The target is a type II toxin-antitoxin system RelE/ParE family toxin from Chitinophagaceae, or possibly one domain of it.

Target sequence: MEKEIVWTKQAEADFWDIVTYLKECWPPEVLTRFEKALLVKTQLLQKQPSIGFKSHKHSRFRKTFVTKYYAIIYTVKKEQLVILRVVHVRMK

Starting nanobody, numbered sequentially along the chain: QVQLQESGGGLVQAGGSLRLSCAASGSTFSIAVMGWYRQAPGKEREFVAGISSGGSTKYADSVKGRFTISRDNDTVYLQMNSLKPEDTAVYYCAASKLPYSLLVGGFDYWGQGTQVTVSS

Predicted structure:
């Protein structure tokens, strides 16, 4: 059975901060790609919640890429997949 | 299960104003987006306005400058000014737990609708 996707208030704030940044600083197609990638990834997570990497620091959290610049941090509960954060990926 | 209750519809003359309200109940998690759709007889349901929990808004071009959406927790309001006969429709409250629904649509929860009639 597919899990319900829910967003924390912090994750919602992260999303809108990214949308604002992409609108102000990049051509419109960059935002469109981010929106599409996020939709596709969250649909995939509903079907396969374990595809994200486990966090070394927080073992109950998983991380998966949305684009090469952004990732979501989430946790899996019995009936829900909880999106905790949307973060910019640091290049090392 | 989210339940949505609309109020504030009615009959008004062209150029007049109405304020719609919609309260959500029954949610165990935050409602990321609330908004309004409308459907005139014989037409498809169309987006009117939406607002995120953080206050980001989106409007259909046909209502920009005339309608204002606002929100207090899980209650959404639509102030409709300078009403035209073409605004006549059943107005539906909608809600989503997914923040990107404000941008791309796809609302999961719907009210029963409230009639707005604008006479010439």
């Amino acid at each position: 059975m597919e899990k319900e996707i829910v967003w924390t208030k912090q994750a919602e704030a992260d999303f809108w901060d990214i949308v604002t940044y992409l609108k102000e600083c990049w051509p419109p197609e960059v935002l469109t790609r981010f929106e599409k990638a996020l939709l596709v990834k969250t649909q995939l997570l509903q079907k396969q919640p374990s595809i994200g990497f486990k966090s070394h620091k927080h073992s109950r959290f998983r991380k998966t890429f949305v684009t090469k610049y952004y990732a979501i941090i989430y946790t899996v509960k019995k009936e829900q997949l909880v999106i905790l954060r949307v973060v910019h990926v640091r290049m090392k | 299960q989210v339940q949505l209750q609309e109020s504030g519809g009615g009959l008004v003359q062209a150029g007049g104003s109405l304020r719609l309200s919609c309260a959500a109940s029954g949610s165990t998690f935050s409602i990321a987006v609330m908004g309004w759709y409308r459907q005139a007889p014989g037409k498809e349901r169309e987006f009117v306005a939406g607002i995120s929990s953080g206050g980001s808004t989106k409007y259909a071009d046909s209502v920009k400058g005339r309608f204002t959406i606002s929100r207090d927790n899980d209650t959404v309001y639509l102030q409709m000014n300078s009403l035209k006969p073409e605004d006549t429709a059943v107005y539906y409250c909608a809600a989503s737990k997914l923040p990107y629904s404000l941008l791309v649509g796809g609302f999961d929860y719907w009210g029963q609708g409230t009639q707005v009639t604008v006479s010439s």

All structures and effects described here were computed rather than measured, with each effect judged by comparing predicted interfaces.

## Mutant 1: P99R

The starting design served as the first incumbent, the design to beat. Its Pro99, in CDR3, lay against the target's Trp7, Glu12 and Phe15. P99R was evaluated for its effect on binding, and the prediction was strongly unfavorable. The mutant could not be placed reliably on the target. A long, charged arginine probably suited this aromatic patch less well than a compact ring, and losing proline may also have loosened the loop.

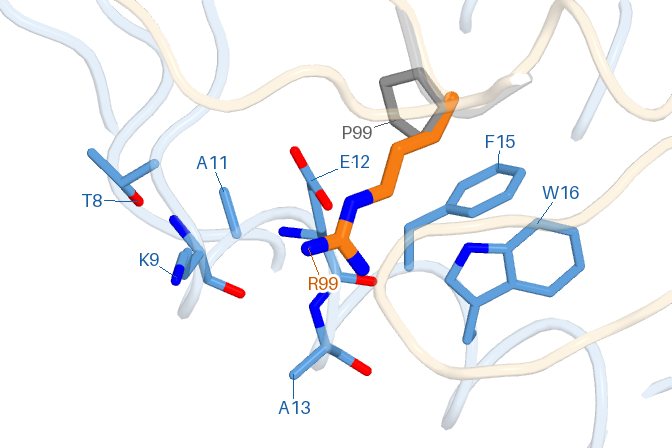
P99R laid onto the incumbent's pose near Glu12, Phe15 and Trp16, with the old side chain gray, the new one orange and target residues blue. Throughout, dashed lines are the polar contacts of just the one model drawn; a bond that most other predictions lack is treated as absent in the text.

## Mutant 2: F29S

Phe29, in the binder's CDR1, rested on the target's Val6. The predicted interface for F29S was about as good as that of the incumbent, which stayed. Ser29 made a backbone hydrogen bond with target Lys9 instead, suggesting that the aromatic contact was dispensable.

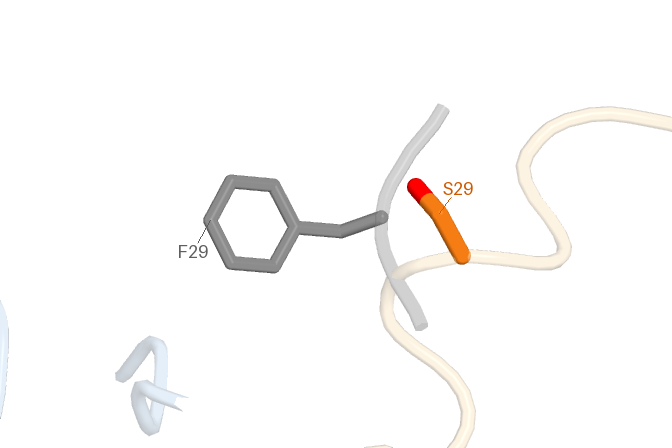
F29S with the old binder laid onto the new pose, and no target residue close enough to draw.

## Mutant 3: S53A

Ser53, in CDR2, formed a hydrogen bond with the target's Glu12. With S53A, the binder was predicted to hold the target more loosely, and its position became uncertain. Alanine is serine without the hydroxyl, so the lost bond to the carboxylate was the likely cause.

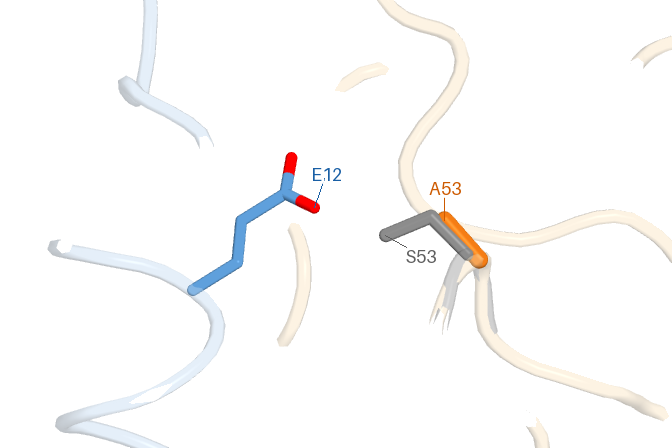
S53A beside the target's Glu12.

## Mutant 4: S56V

Ser56, also in CDR2, sat against the target's Trp16. In mutant S56V, predicted binding was greatly enhanced, and this design became the incumbent. Val56 touched the same tryptophan. Its branched hydrocarbon probably covered the indole ring better than a small polar side chain had, improving an existing contact without adding a partner.

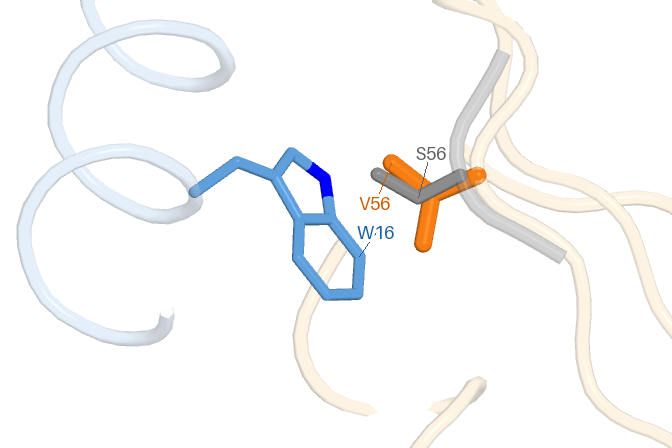
S56V beside the target's Trp16.

## Mutant 5: Y100K+L102D

In CDR3, Tyr100 nestled among the target's Trp7, Phe15, Leu38 and Leu39 and hydrogen-bonded to Thr42, while Leu102 leaned on Trp16. Y100K+L102D was assessed, and the computed verdict was strongly unfavorable. No dependable binding arrangement emerged. Both edits put charges against nonpolar surface, where shedding water is costly, but their shares of the loss could not be separated.

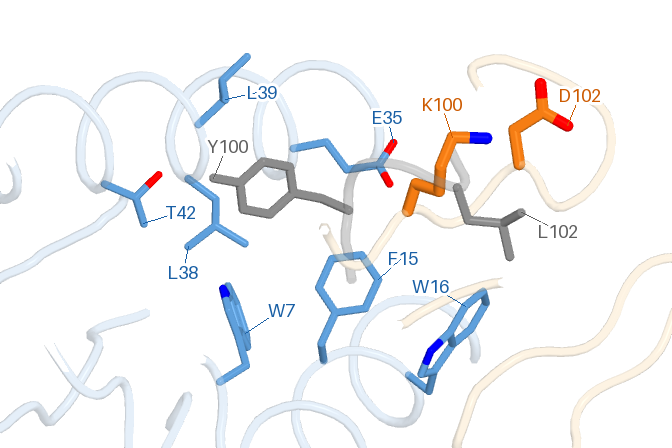
Y100K+L102D with the target's Trp7, Phe15, Trp16, Leu38, Leu39 and Thr42.

## Mutant 6: A32S+S53K

The binder's Ala32, in CDR1, only grazed target Glu12, the hydrogen-bond partner of Ser53. The modelled interface for A32S+S53K was far worse than the incumbent's. Yet Ser32 hydrogen-bonded to Glu12, and Lys53 formed a salt bridge with it and a hydrogen bond to the target's Trp7 backbone. Binder Ser30 also gained a hydrogen bond to target Glu4. These contacts did not explain the loss, a reminder that more polar bonds need not make a better interface.

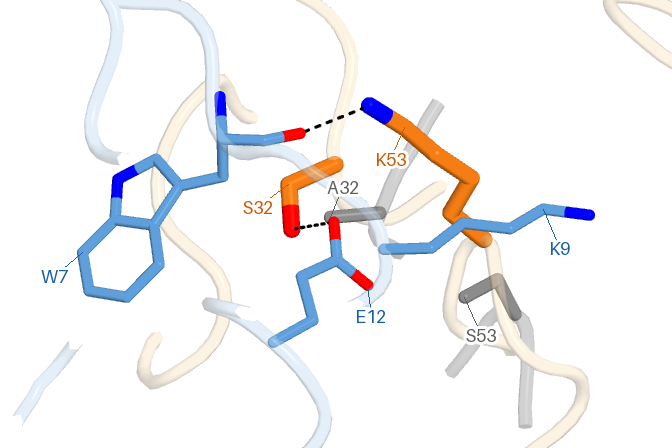
A32S+S53K near the target's Trp7, Lys9 and Glu12.

## Mutant 7: S53T

S53T again changed the serine that bonded to target Glu12. This mutant was predicted to bind much like the incumbent and was not carried forward. Thr53 kept the hydrogen bond. Taken with the alanine and lysine mutants, this suggested a preference for a small side chain bearing a hydroxyl.

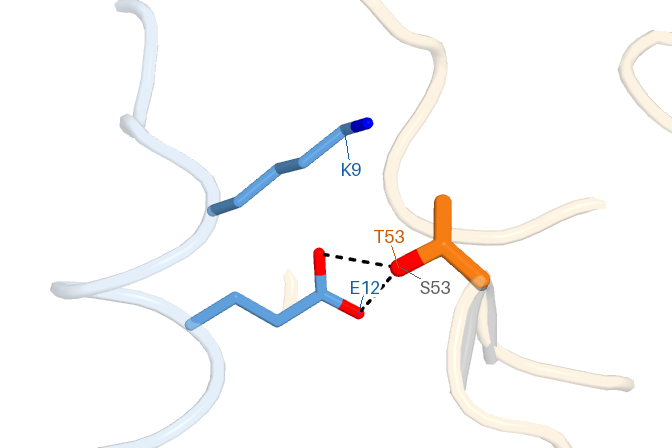
S53T near the target's Lys9 and Glu12.

## Mutant 8: L102E+L103E

The binder's Leu102 touched target Trp16, and its CDR3 neighbor Leu103 reached Phe15, Trp16, Val19 and Glu35. For L102E+L103E, computed binding was sharply diminished. The position of the binder was left unresolved. Two carboxylates were probably poor substitutes for leucines on this largely hydrophobic surface, and Glu103 may also have been repelled by target Glu35.

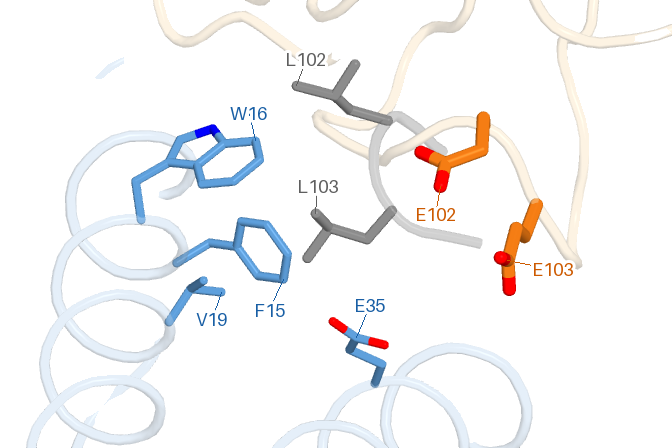
L102E+L103E laid onto the incumbent's pose by the target's Phe15, Trp16, Val19 and Glu35.

## Mutant 9: F29R+P99Y

Binder Phe29 contacted the target's Val6, and Pro99 contacted its Trp7, Glu12 and Phe15. When F29R+P99Y was evaluated, the prediction came out strongly unfavorable, with no trustworthy placement on the target. Since position 29 had tolerated serine while position 99 had not tolerated arginine, the loss of proline was the likelier cause, though neither edit was tested alone.

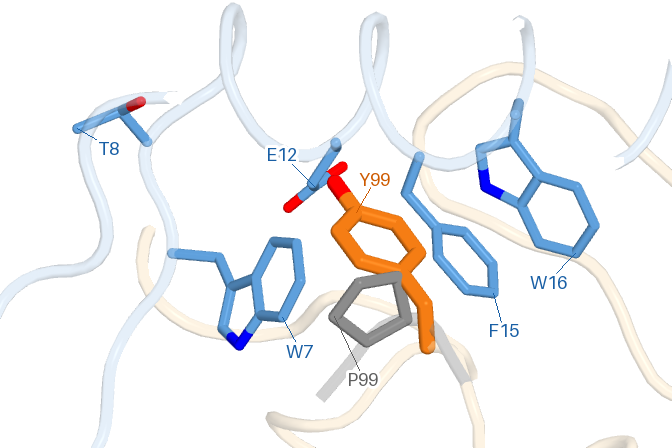
P99Y from mutant 9, laid onto the incumbent's pose near the target's Trp7, Glu12, Phe15 and Trp16.

## Mutant 10: F29Y+P99Y

This pair replaced the same proline but only added a hydroxyl to the ring that met target Val6. The predicted interface for F29Y+P99Y fell far below the incumbent's, and the complex was again ill defined. So mild an edit at 29 strengthened the suspicion of Tyr99. Even an aromatic residue may have been too bulky for the proline's place, or unable to hold the loop's shape.

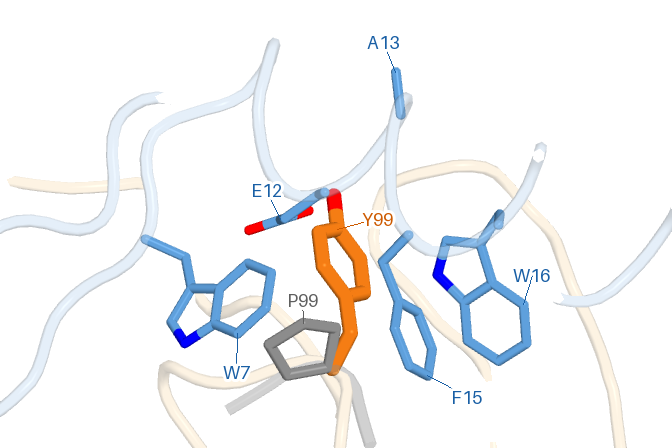
P99Y from mutant 10, laid onto the incumbent's pose near the target's Trp7, Glu12, Phe15 and Trp16.

## Mutant 11: F29H

F29H put a smaller, more polar ring in place of the phenylalanine on target Val6. The binder was expected to hold the target about as tightly as the incumbent, which was retained. His29 merely brushed target Lys9, further evidence that this position contributed little.

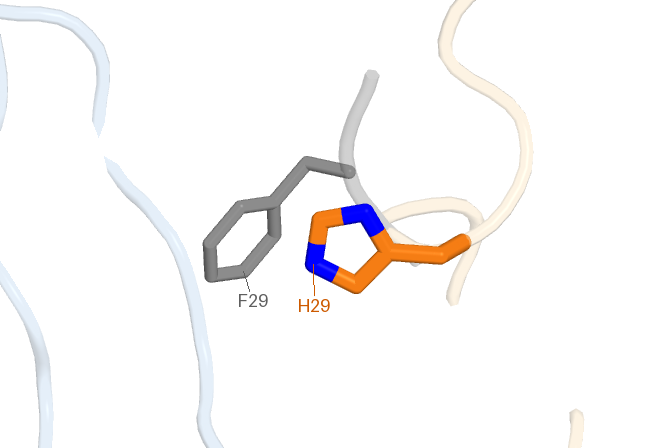
F29H with the old binder laid onto the new pose, and no target residue near enough to show.

## Mutant 12: S52Q+L102I

Ser52 in CDR2 and Leu102 in CDR3 both bordered the target's Trp16. In mutant S52Q+L102I, predicted binding was greatly diminished, and no convincing pose was found. The longer glutamine may have crowded the tryptophan, or isoleucine, which branches closer to the backbone, may have fitted less well than leucine. Either edit, or both, could have been responsible.

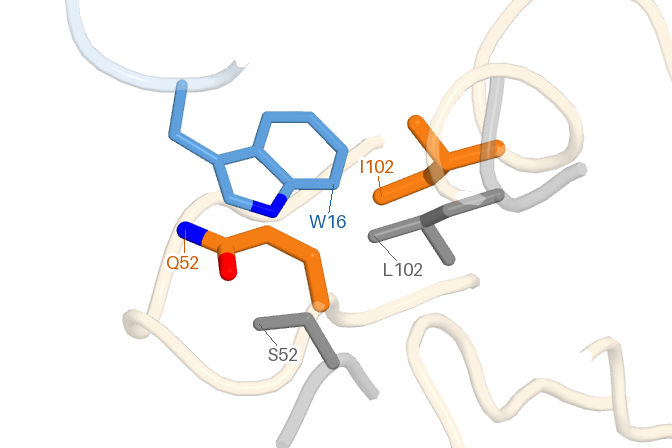
S52Q+L102I around the target's Trp16.

## Mutant 13: L102R

L102R changed only the CDR3 leucine resting on target Trp16. Its effect on binding was computed, and the call was strongly unfavorable. The binder had no well-defined seat on the target. Arginine can stack on tryptophan, but every mutant that replaced Leu102 had fared badly, suggesting that both leucine's shape and its nonpolar character mattered.

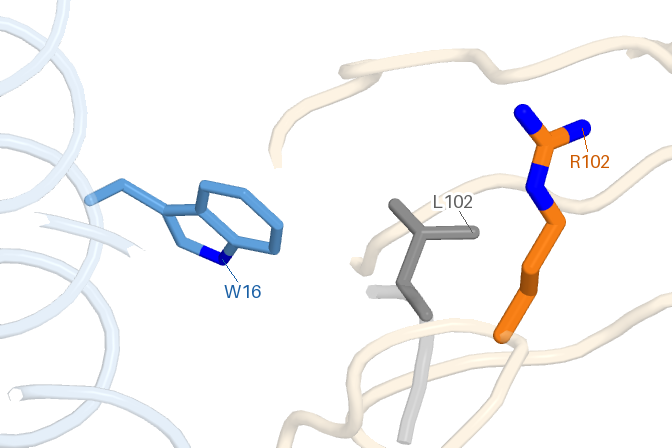
L102R laid onto the incumbent's pose beside the target's Trp16.

## Mutant 14: F29M+Y100S

Binder Phe29 lay on target Val6, while Tyr100 spanned Trp7, Phe15, Leu38 and Leu39 and bonded to Thr42. The modelled interface for F29M+Y100S was much poorer than the incumbent's, and its geometry was uncertain. Given the tolerance at 29, Y100S was the likelier cause. Serine retains a hydroxyl but has neither the ring to fill that hydrophobic site nor tyrosine's reach.

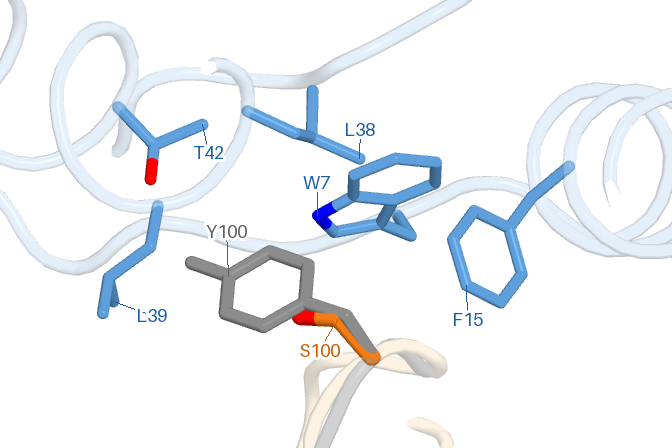
Y100S from mutant 14, laid onto the incumbent's pose by the target's Trp7, Phe15, Leu38, Leu39 and Thr42.

## Mutant 15: F29D+V104L

Phe29 still touched the target's Val6, and Val104, in CDR3, touched its Glu35. With F29D+V104L, the binder was predicted to grip the target more tightly, and both edits joined S56V in the new incumbent. Asp29 made no lasting contact, whereas Leu104 kept Glu35 and also reached target Leu39. That added hydrophobic contact was a plausible source of the gain, although the pairing left the credit open.

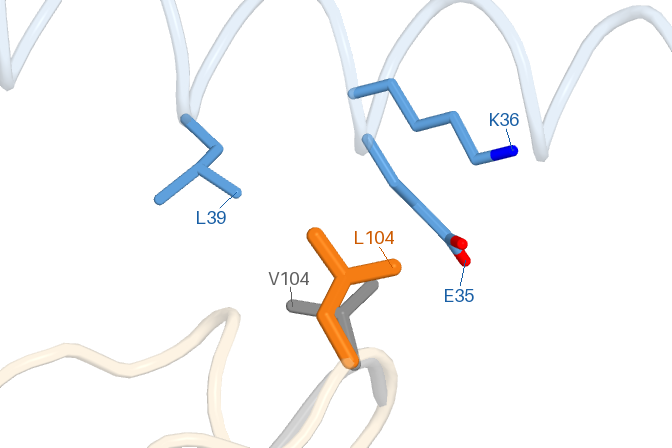
V104L from mutant 15, near the target's Glu35, Lys36 and Leu39.

## Mutant 16: Y100H

Y100H altered the tyrosine that bonded to target Thr42 and sat among Trp7, Phe15, Leu38 and Leu39. In this mutant, computed binding was greatly diminished. Of those partners, His100 kept only Phe15. A smaller, more polar ring apparently could neither fill the site nor reach the threonine, consistent with the losses in the lysine and serine mutants.

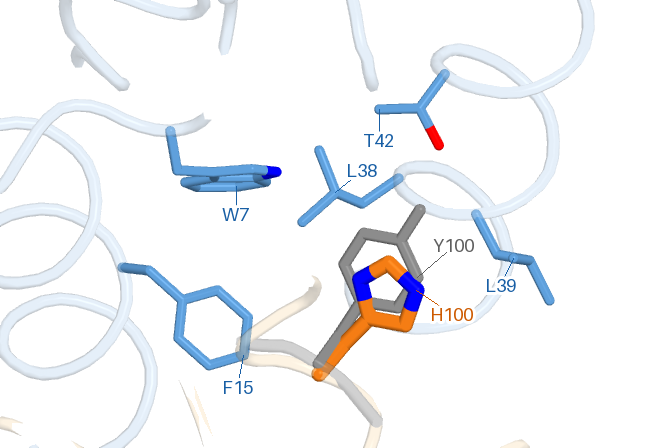
Y100H with the target's Trp7, Phe15, Leu38, Leu39 and Thr42.

## Mutant 17: L98V+L104R

In CDR3, Leu98 lay against the target's Ile5, and Leu104 against its Glu35 and Leu39. L98V+L104R was evaluated, the prediction was favorable, and both edits were kept. Val98 stayed on Ile5. Arg104 gave up Leu39 but lay along target Glu35 and Lys36, forming a salt bridge with the glutamate, and binder Pro99 gained contact with Trp16. Pairing opposite charges at the edge of the hydrophobic patch may have helped, but neither edit was isolated.

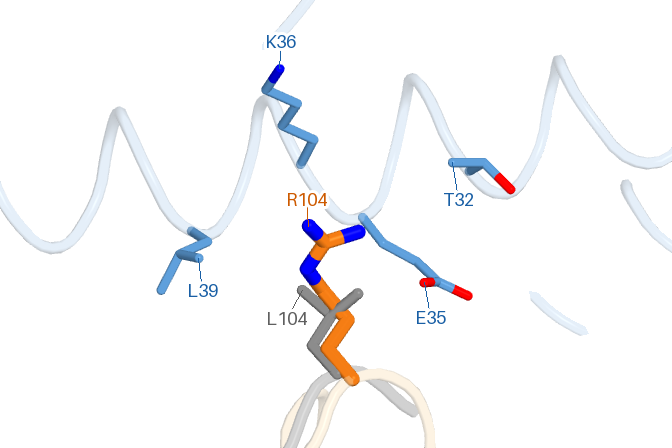
L104R from mutant 17, near the target's Thr32, Glu35, Lys36 and Leu39.

## The resulting design

Mutant 17 was the best overall, differing from the start by F29D+S56V+L98V+V104R. Its interface was modelled with confidence, and its predicted binding was far better than the starting design's.

Final sequence: QVQLQESGGGLVQAGGSLRLSCAASGSTDSIAVMGWYRQAPGKEREFVAGISSGGVTKYADSVKGRFTISRDNDTVYLQMNSLKPEDTAVYYCAASKVPYSLLRGGFDYWGQGTQVTVSS

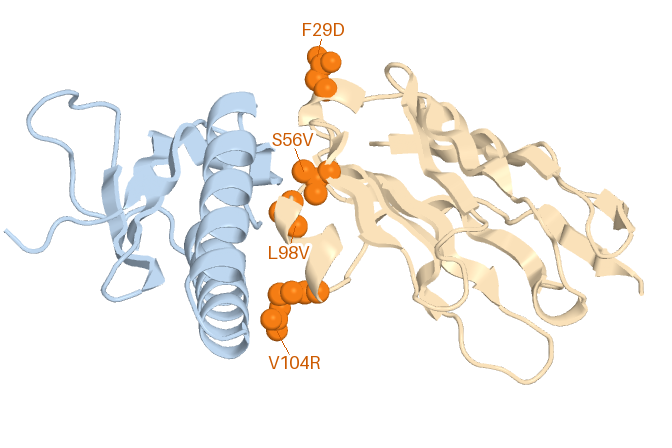
The whole final complex, with the target pale blue, the binder pale orange and side chains that differ from the start as orange spheres.

## What the target wanted

The predictions favored a hydrophobic CDR3 core: proline at 99 against the target's Trp7, Phe15 and Trp16, tyrosine at 100 reaching Leu38, Leu39 and Thr42, and leucines at 102 and 103 on Trp16. In CDR2 they favored a small nonpolar residue, valine, at 56 against that same tryptophan, and serine or threonine at 53 to bond with target Glu12.

Around this core, the best design kept Lys97 paired with target Glu4 and Val98 on target Ile5. Longer side chains at 104 appeared in both improved double mutants, ending with an arginine that met target Glu35. Position 29 accepted varied chemistry and needed no contact.

The predictions argued against putting charges into the core, replacing Pro99 or Leu102, shrinking Tyr100, or removing the hydroxyl at 53. They also counseled caution over longer side chains at 52 and 53 and replacement of Leu103, though those edits were tested only in pairs.